Review of nanobody variants against a bAvd-like domain

The binder covers a mostly helical face of its target, a bAvd-like domain-containing protein from the Patescibacteria group. One helix supplies most of this surface, with a run of hydrophobic side chains broken by two glutamates and a glycine and ending at a tyrosine. Beside it, a helix near the N-terminus offers a mix of nonpolar and basic residues.

The target sequence is: MSITRKLVQTYKLWHEFLAKFPKHSKHTLGTKIDLLFLETIEFIVGANYTDKIEKIISLKRASVKLDLLKFFLQISWEVKSLDNKKYISLSEKLNEIGRMLGGWIKSIK

The starting binder is a 122-residue nanobody (VHH): QVQLVESGGGMVQPGGSLRLSCAASGFTNEWFFSSWVRRAPGKGPEWVSTIFLIAGMIYYADSVKGRFTISRDNAKNTLYLQMNSLKPEDTALYYCARVELYDSDSGFYTHWGQGTQVTVSS

A model of the two together, with the target as the first chain:
């Protein structure tokens, strides 16, 4: 399964969790995480529109956004906006996506 | 009922300019990215340009870089393509595409307009 399909599947799972996000966090942490997901997908899809040099740049920007995404998901777990099972399910998928992204970047150079 | 309507096509001399519009109506889902695609007579589709919603990244085919500018007015729900320094090889039927995340197979769903004709000739 491609990195894009895995990331979109993870986003759909997150989107289900966002629907039940605590009211106090939904428009702050929830919105931030949602934007980071979409940005990560955008940079990965956008890499397909570019040459080798710009492709590496877009994928590295995706990597930065993915790291921030993992960080804010962890914060959401720490403040109890995500329970253990929801956090683990998202985290495991994003870690696999991170390994795939790192491999893709290496394959270009 | 969802609809994409392209407009702004027409006849223009080489070196001229046109601005294409793509008005979206009836959509309940948010777009993820939008594109312009053109089809020259007797040829298959050729990608022209893409704009992403969140990060705002913009990409162009090499054949149009520096001459075409994609943009969007979110308040009017309209996509634009400013075409400058037009050449005879730009003659084509120009389509807009609106891509949403919720395609069950690939995670994307694409809506197409009906196209607007651009003709560049002396």
């Amino acid at each position: 399964m491609s990195i894009t399909r895995k990331l979109v599947q993870t986003y759909k799972l997150w989107h289900e969790f966002l629907a039940k996000f605590p009211k106090h966090s939904k428009h702050t942490l929830g919105t931030k995480i949602d934007l980071l997901f979409l940005e990560t997908i955008e940079f990965i899809v956008g890499a397909n529109y570019t040459d080798k040099i710009e492709k590496i740049i877009s994928l590295k920007r995706a990597s930065v956004k993915l790291d921030l995404l993992k960080f804010f998901l962890q914060i959401s777990w720490e403040v109890k906006s995500l329970d253990n099972k929801k956090y683990i399910s998202l985290s495991e998928k994003l870690n696999e996506i991170g390994r795939m992204l790192g491999g893709w970047i290496k394959s270009i150079k | 009922q969802v609809q994409l309507v392209e407009s702004g096509g027409g006849m223009v001399q080489p070196g001229g300019s046109l601005r294409l519009s793509c008005a979206a109506s009836g959509f309940t889902n948010e777009w993820f990215f939008s594109s312009w695609v053109r089809r020259a007579p007797g040829k298959g589709p050729e990608w022209v340009s893409t704009i992403f919603l969140i990060a705002g990244m913009i990409y162009y085919a090499d054949s149009v870089k520096g001459r075409f500018t994609i943009s969007r007015d979110n308040a009017k729900n309209t996509l634009y393509l400013q075409m400058n320094s037009l050449k005879p090889e730009d003659t084509a039927l120009y389509y807009c595409a609106r891509v949403e995340l919720y395609d069950s197979d690939s995670g994307f769903y694409t809506h197409w307009g009906q196209g607007t004709q651009v003709t560049v000739s002396s």

Residues are numbered sequentially along each chain, not by an antibody scheme. Every structure and binding outcome here comes from computation rather than experiment.

At the start, the binder's CDR2 lies along the target from L35 to T50, with help from CDR1 and the framework, while CDR3 reaches target T4, V8, Y11 and V45. Each step edits the working design, meaning the best variant so far, and is judged against it.

Step 1 makes two CDR2 edits, T to M at position 50 and F to Y at position 52. Binder T50 rests against target Y49, and F52 sits among target E42, V45, G46 and Y49. Relative to the working design, the pair makes the nanobody a far poorer predicted binder. No reliable pose emerges, and both edits are dropped. Each adds bulk near target Y49, so crowding is plausible, but this step cannot separate their effects.

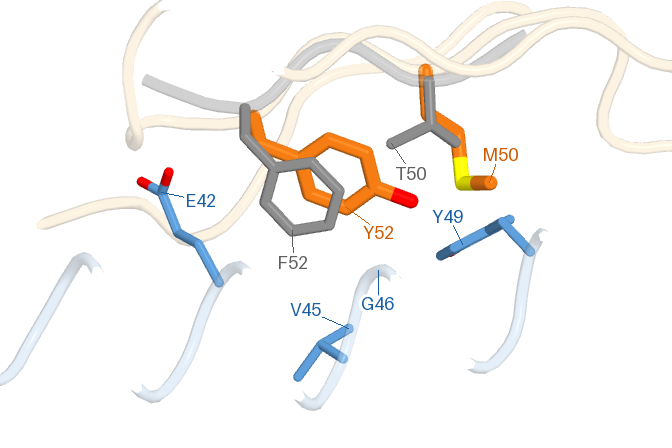
T to M at position 50 and F to Y at position 52 are laid onto the earlier pose, with old side chains in gray, new ones in orange, and target E42, V45, G46 and Y49 in blue. Throughout, dashed lines are the polar contacts of just the one model drawn; the text follows the consensus of the predictions, so the two can differ.

Step 2 changes M to Y at position 57 in CDR2, where the methionine lies against target E42 and F43. The edit is predicted to weaken binding and is set aside. The variant cannot be placed with confidence, but a rigid ring may fit this spot less readily than a flexible chain.

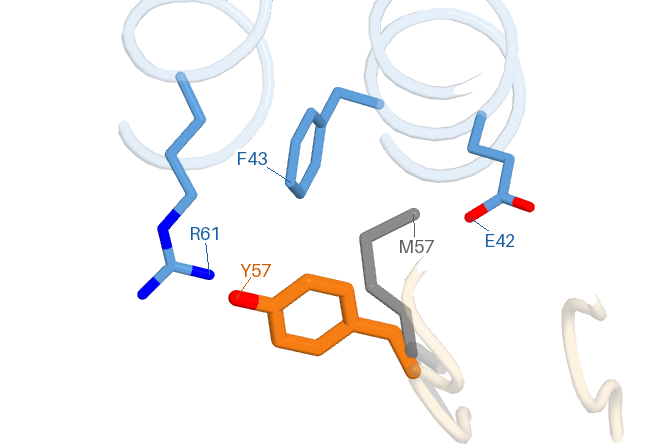
M to Y at position 57 is shown with target E42, F43 and R61.

Step 3 changes I to L at position 54 in CDR2. The isoleucine contacts target L35, L38, E39 and E42, with a backbone hydrogen bond to E42. In the modelled complex, this is a strongly affinity-reducing change, and isoleucine stays. There is no dependable pose to inspect. Since the two residues are equal in size and similarly hydrophobic, the position of the branch probably matters.

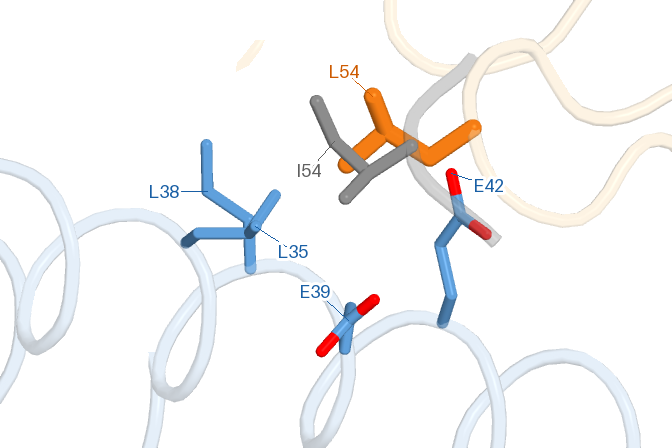
I to L at position 54 is shown with target L35, L38, E39 and E42.

Step 4 combines M to S at position 57 with S to P at position 104. Binder M57 touches target E42 and F43, while S104, in CDR3, only grazes target K12. This variant is predicted to outperform the working design, and both edits carry forward.

The new S57 hydrogen bonds to target E42 through side chain and backbone, and binder G56 adds a backbone bond to the same glutamate. P104 just brushes target V8 and K12. Meanwhile, binder F32 loses its packing with target L38, and I54 its packing with target L35 and E42. The gain could reflect the added hydrogen bonds, a CDR3 stiffened by proline, or both.

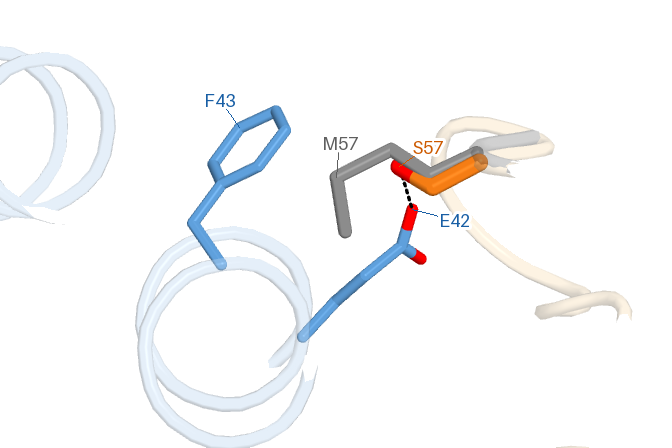
M to S at position 57 is shown with target E42 and F43.

Step 5 changes F to R at position 33 in CDR1 and Y to R at position 59 in CDR2. Binder F33 lightly touches target V45 and Y49, and Y59 covers target G46, Y49 and T50. In short, the prediction is much worse binding, so neither edit is kept. No convincing complex forms. Replacing two rings with charged chains probably suits this uncharged patch poorly, though either edit could be responsible.

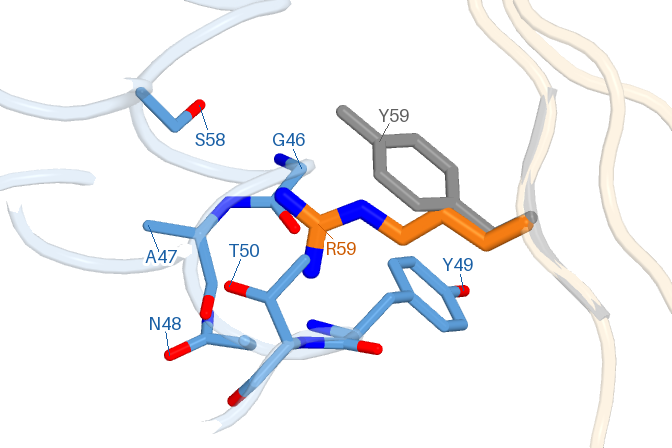
Y to R at position 59 is laid onto the earlier pose, near target residues including G46, Y49 and T50.

Step 6 changes I to R at position 54 and A to S at position 55. Both CDR2 residues make backbone hydrogen bonds to target E42, with I54 also against target L38 and E39, and A55 against target F43. With the working design as the baseline, the pair sharply lowers predicted affinity and is discarded. The pose is uncertain. Both edits put polar groups where nonpolar ones were packed, which may unsettle the turn that holds the glutamate.

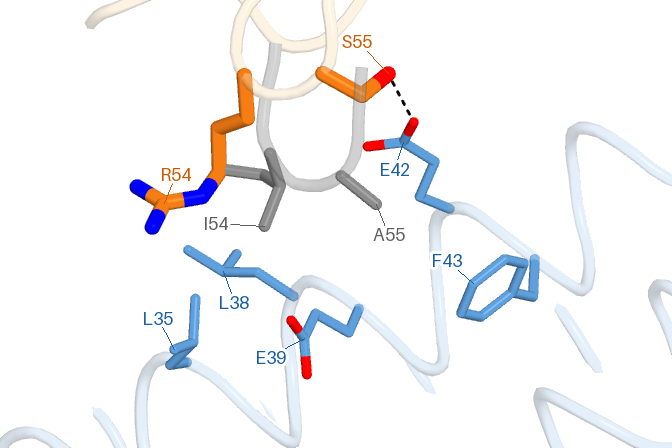
I to R at position 54 and A to S at position 55 are shown with target L35, L38, E39, E42 and F43.

Step 7 changes F to L at position 32 in CDR1, where the ring leans on target I41 and E42. Compared with the working design, the result is a far poorer computed binder, and phenylalanine remains. With no trustworthy pose, the cause is open: leucine may cover too little of the helix, or the ring may be needed to shape CDR1.

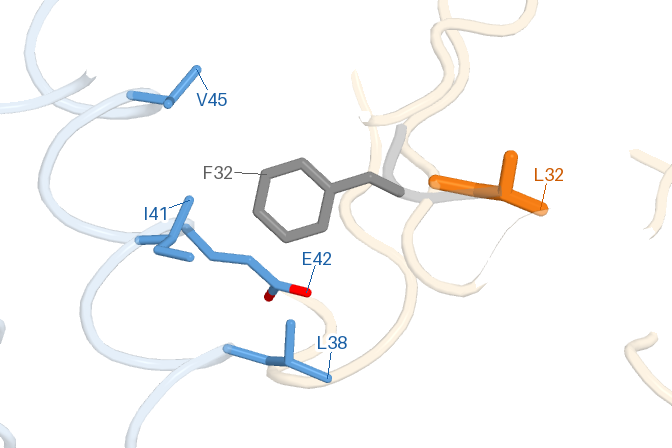
F to L at position 32 is shown with target L38, I41, E42 and V45.

Step 8 changes F to L at position 52, whose ring contacts target E42, V45, G46 and Y49. The edit greatly weakens predicted binding and is not retained. The variant finds no settled placement. Target G46 has no side chain and likely leaves a shallow hollow in the helix, which a flat ring would fill better than a branched leucine.

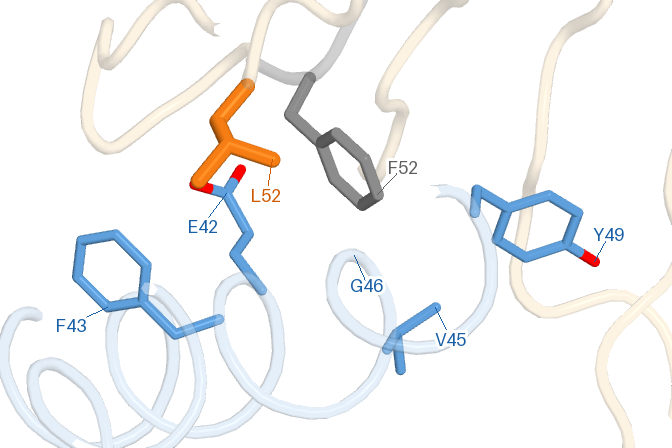
F to L at position 52 is shown with target E42, F43, V45, G46 and Y49.

Step 9 changes D to N at position 105, a CDR3 residue with no lasting target contact. For the modelled complex, this is an affinity-enhancing change, and it joins the working design. The asparagine makes no steady contact either, so contacts do not explain the gain. Removing a negative charge may alter the loop's preferred shape.

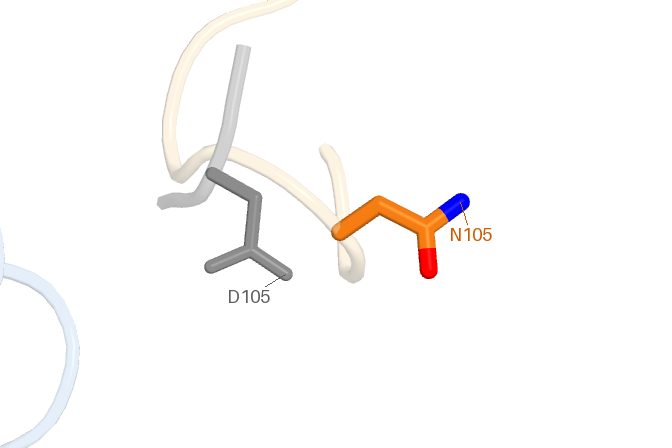
D to N at position 105 is shown with the old binder laid onto the new pose and no target residue near enough to draw.

Step 10 changes F to Y at position 52, this time alone. The phenylalanine still sits among target E42, V45, G46 and Y49. The variant is expected to underperform the working design by a wide margin, and it is dropped. It yields no reliable pose. Tyrosine adds only a hydroxyl, which suggests that the site lacks either room or a hydrogen-bond partner for it. This edit could account for the loss in step 1, leaving the effect of methionine at position 50 unknown.

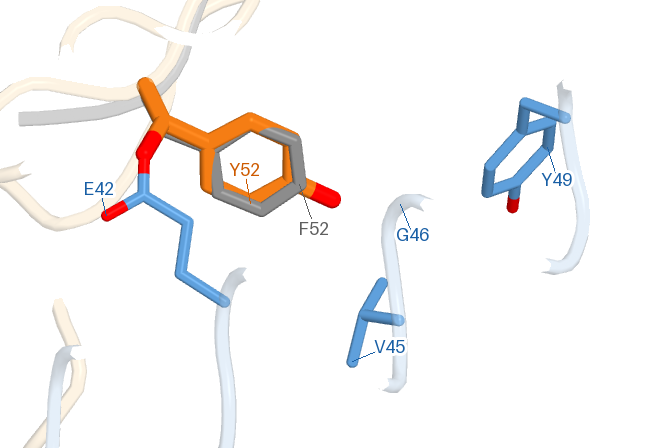
F to Y at position 52 is shown with target E42, V45, G46 and Y49.

Step 11 repeats F to L at position 52, now with N105 in the binder and the ring's contacts unchanged. The computed verdict is likely much worse binding, and phenylalanine stays. Again the complex is poorly defined, so the CDR3 edit does not appear to relax the need for the ring.

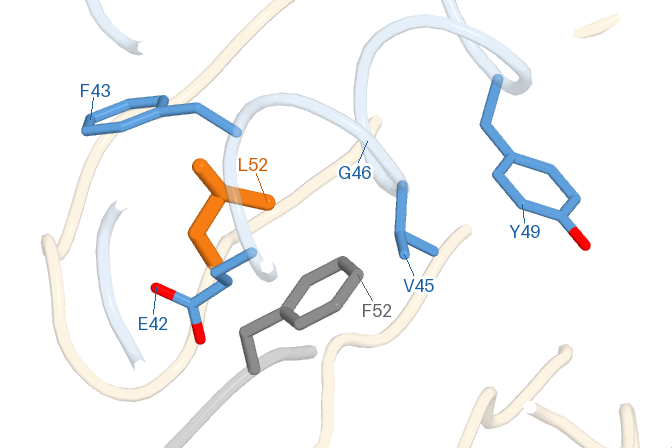
F to L at position 52 is shown beside target E42, F43, V45, G46 and Y49.

Step 12 pairs F to T at position 52 with S to K at position 57. Binder F52 spans its usual patch around target G46, and S57 touches and hydrogen bonds to target E42. Against the working design, the pair greatly lowers modelled affinity, and neither edit is kept. No clear pose shows whether lysine could pair with the glutamate. Losing the ring may be enough to explain the result, so lysine cannot be judged separately.

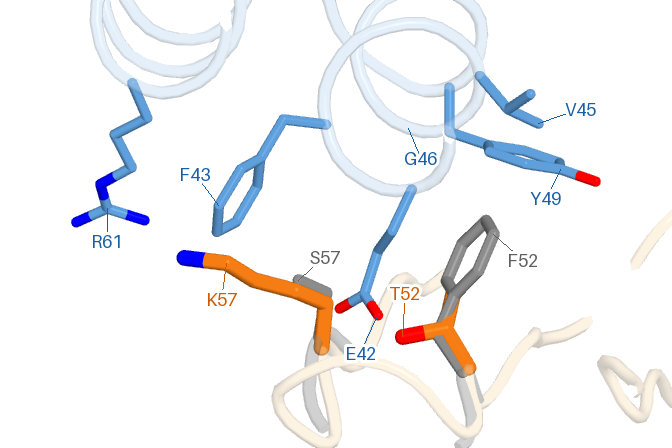
F to T at position 52 and S to K at position 57 are laid onto the earlier pose, with target E42, F43, V45, G46, Y49 and R61.

Step 13 changes I to R at position 54 on its own. The isoleucine meets target L38 and E39, and its backbone bonds to E42. Relative to the working design, the edit gives a much poorer predicted binder and is rejected. The variant has no secure placement, despite the acidic residues nearby. Taken with the leucine result, this suggests that shape counts for more here than complementary charge.

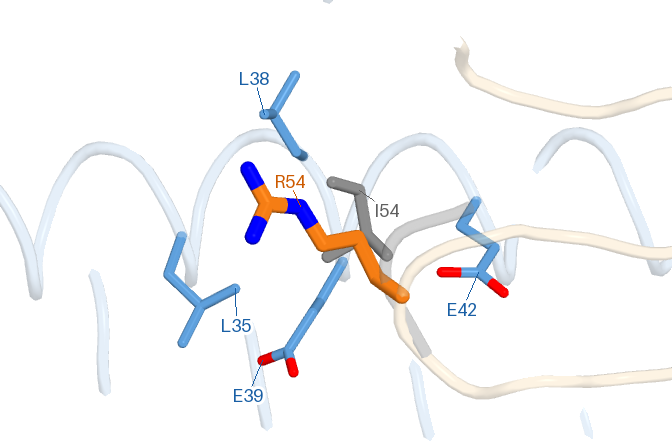
I to R at position 54 is shown with target L35, L38, E39 and E42.

Step 14 changes G to D at position 107 in CDR3, where the glycine only skims target V8. The edit improves predicted binding and carries forward. The aspartate makes glancing contact with target R5 and K12. Both are positively charged, so electrostatic attraction is a reasonable explanation even without close packing.

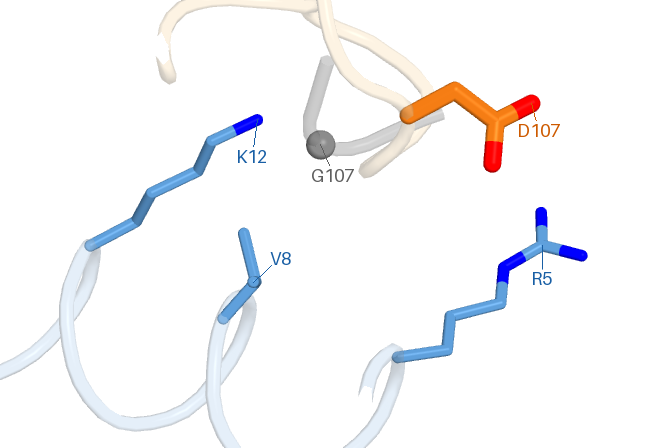
G to D at position 107 is shown with target R5, V8 and K12.

Step 15 changes S to W at position 106 in CDR3, where the serine has marginal contact with target K12. In the computed complex this is an affinity-reducing change, and serine is retained. The tryptophan does settle against target V8 and I41, and binder Y109 gains a hydrogen bond to target Y49, so the contacts do not account for the loss. Accommodating the large ring may strain the loop.

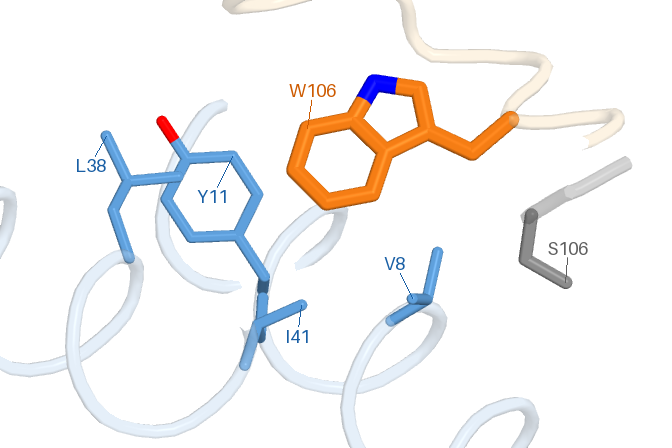
S to W at position 106 is shown with the old binder laid onto the new pose, beside target V8, Y11, L38 and I41.

Step 16 changes S to M at position 57, restoring the starting residue. The serine lies against target E42 and bonds to it through side chain and backbone. The methionine variant is predicted to outperform the working design and replaces it.

M57 gives up those hydrogen bonds and packs against target E42 and F43. CDR1 also shifts: binder W31 takes over from F32 against target L38 and I41 and hydrogen bonds to E42, which F32 no longer packs against. Nonpolar cover for target F43 and the new role of W31 may together explain the gain. The result hints that proline drove the improvement in step 4, although proline is never tested alone and CDR3 has changed since.

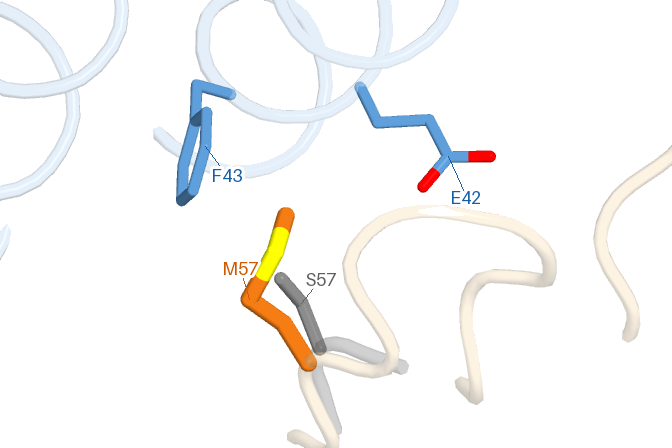
S to M at position 57 is shown with target E42 and F43.

The step 16 variant is the best of the series and ranks far above the start in predicted binding. Its net edits all lie in CDR3: S to P at position 104, D to N at position 105 and G to D at position 107.

Its sequence is: QVQLVESGGGMVQPGGSLRLSCAASGFTNEWFFSSWVRRAPGKGPEWVSTIFLIAGMIYYADSVKGRFTISRDNAKNTLYLQMNSLKPEDTALYYCARVELYDPNSDFYTHWGQGTQVTVSS

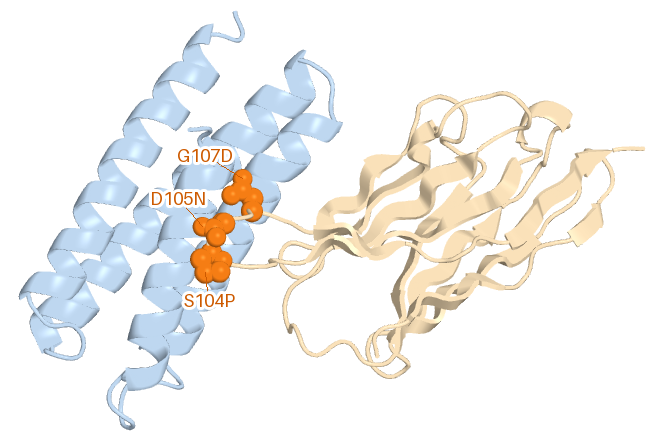
The whole final complex is shown with the target in pale blue, the binder in pale orange, and side chains that differ from the start as orange spheres.

The predictions favor a binder that surrounds target E42 with hydrogen bonds and covers the neighboring helix with closely fitted nonpolar side chains. In the confidently modelled final interface, binder W31 and the backbone of L53, I54 and A55 supply those bonds. Phenylalanine is preferred at binder position 52, isoleucine at 54 and, with the final CDR3, methionine at 57. Binder W47, T50 and Y59 gather around target Y49, while F33 meets target V45. Phenylalanine is also favored over leucine at position 32, though that comparison precedes the CDR1 shift.

On the target's N-terminal helix, the predictions favor an acidic residue at binder position 107, which forms a salt bridge with target R5 in the final model. Binder L101 and F108 provide nonpolar packing around target V8, and D103 and S106 make backbone hydrogen bonds to target K12. The favored loop also carries P104 and N105, whose contribution may be indirect.

The predictions argue against smaller or hydroxyl-bearing replacements at binder position 52, leucine or arginine at 54, tyrosine at 57, tryptophan at 106, and arginines at 33 and 59 together. At positions 52 and 54, even conservative edits carry a large predicted cost, whereas the edge of CDR3 leaves more room to adjust charge.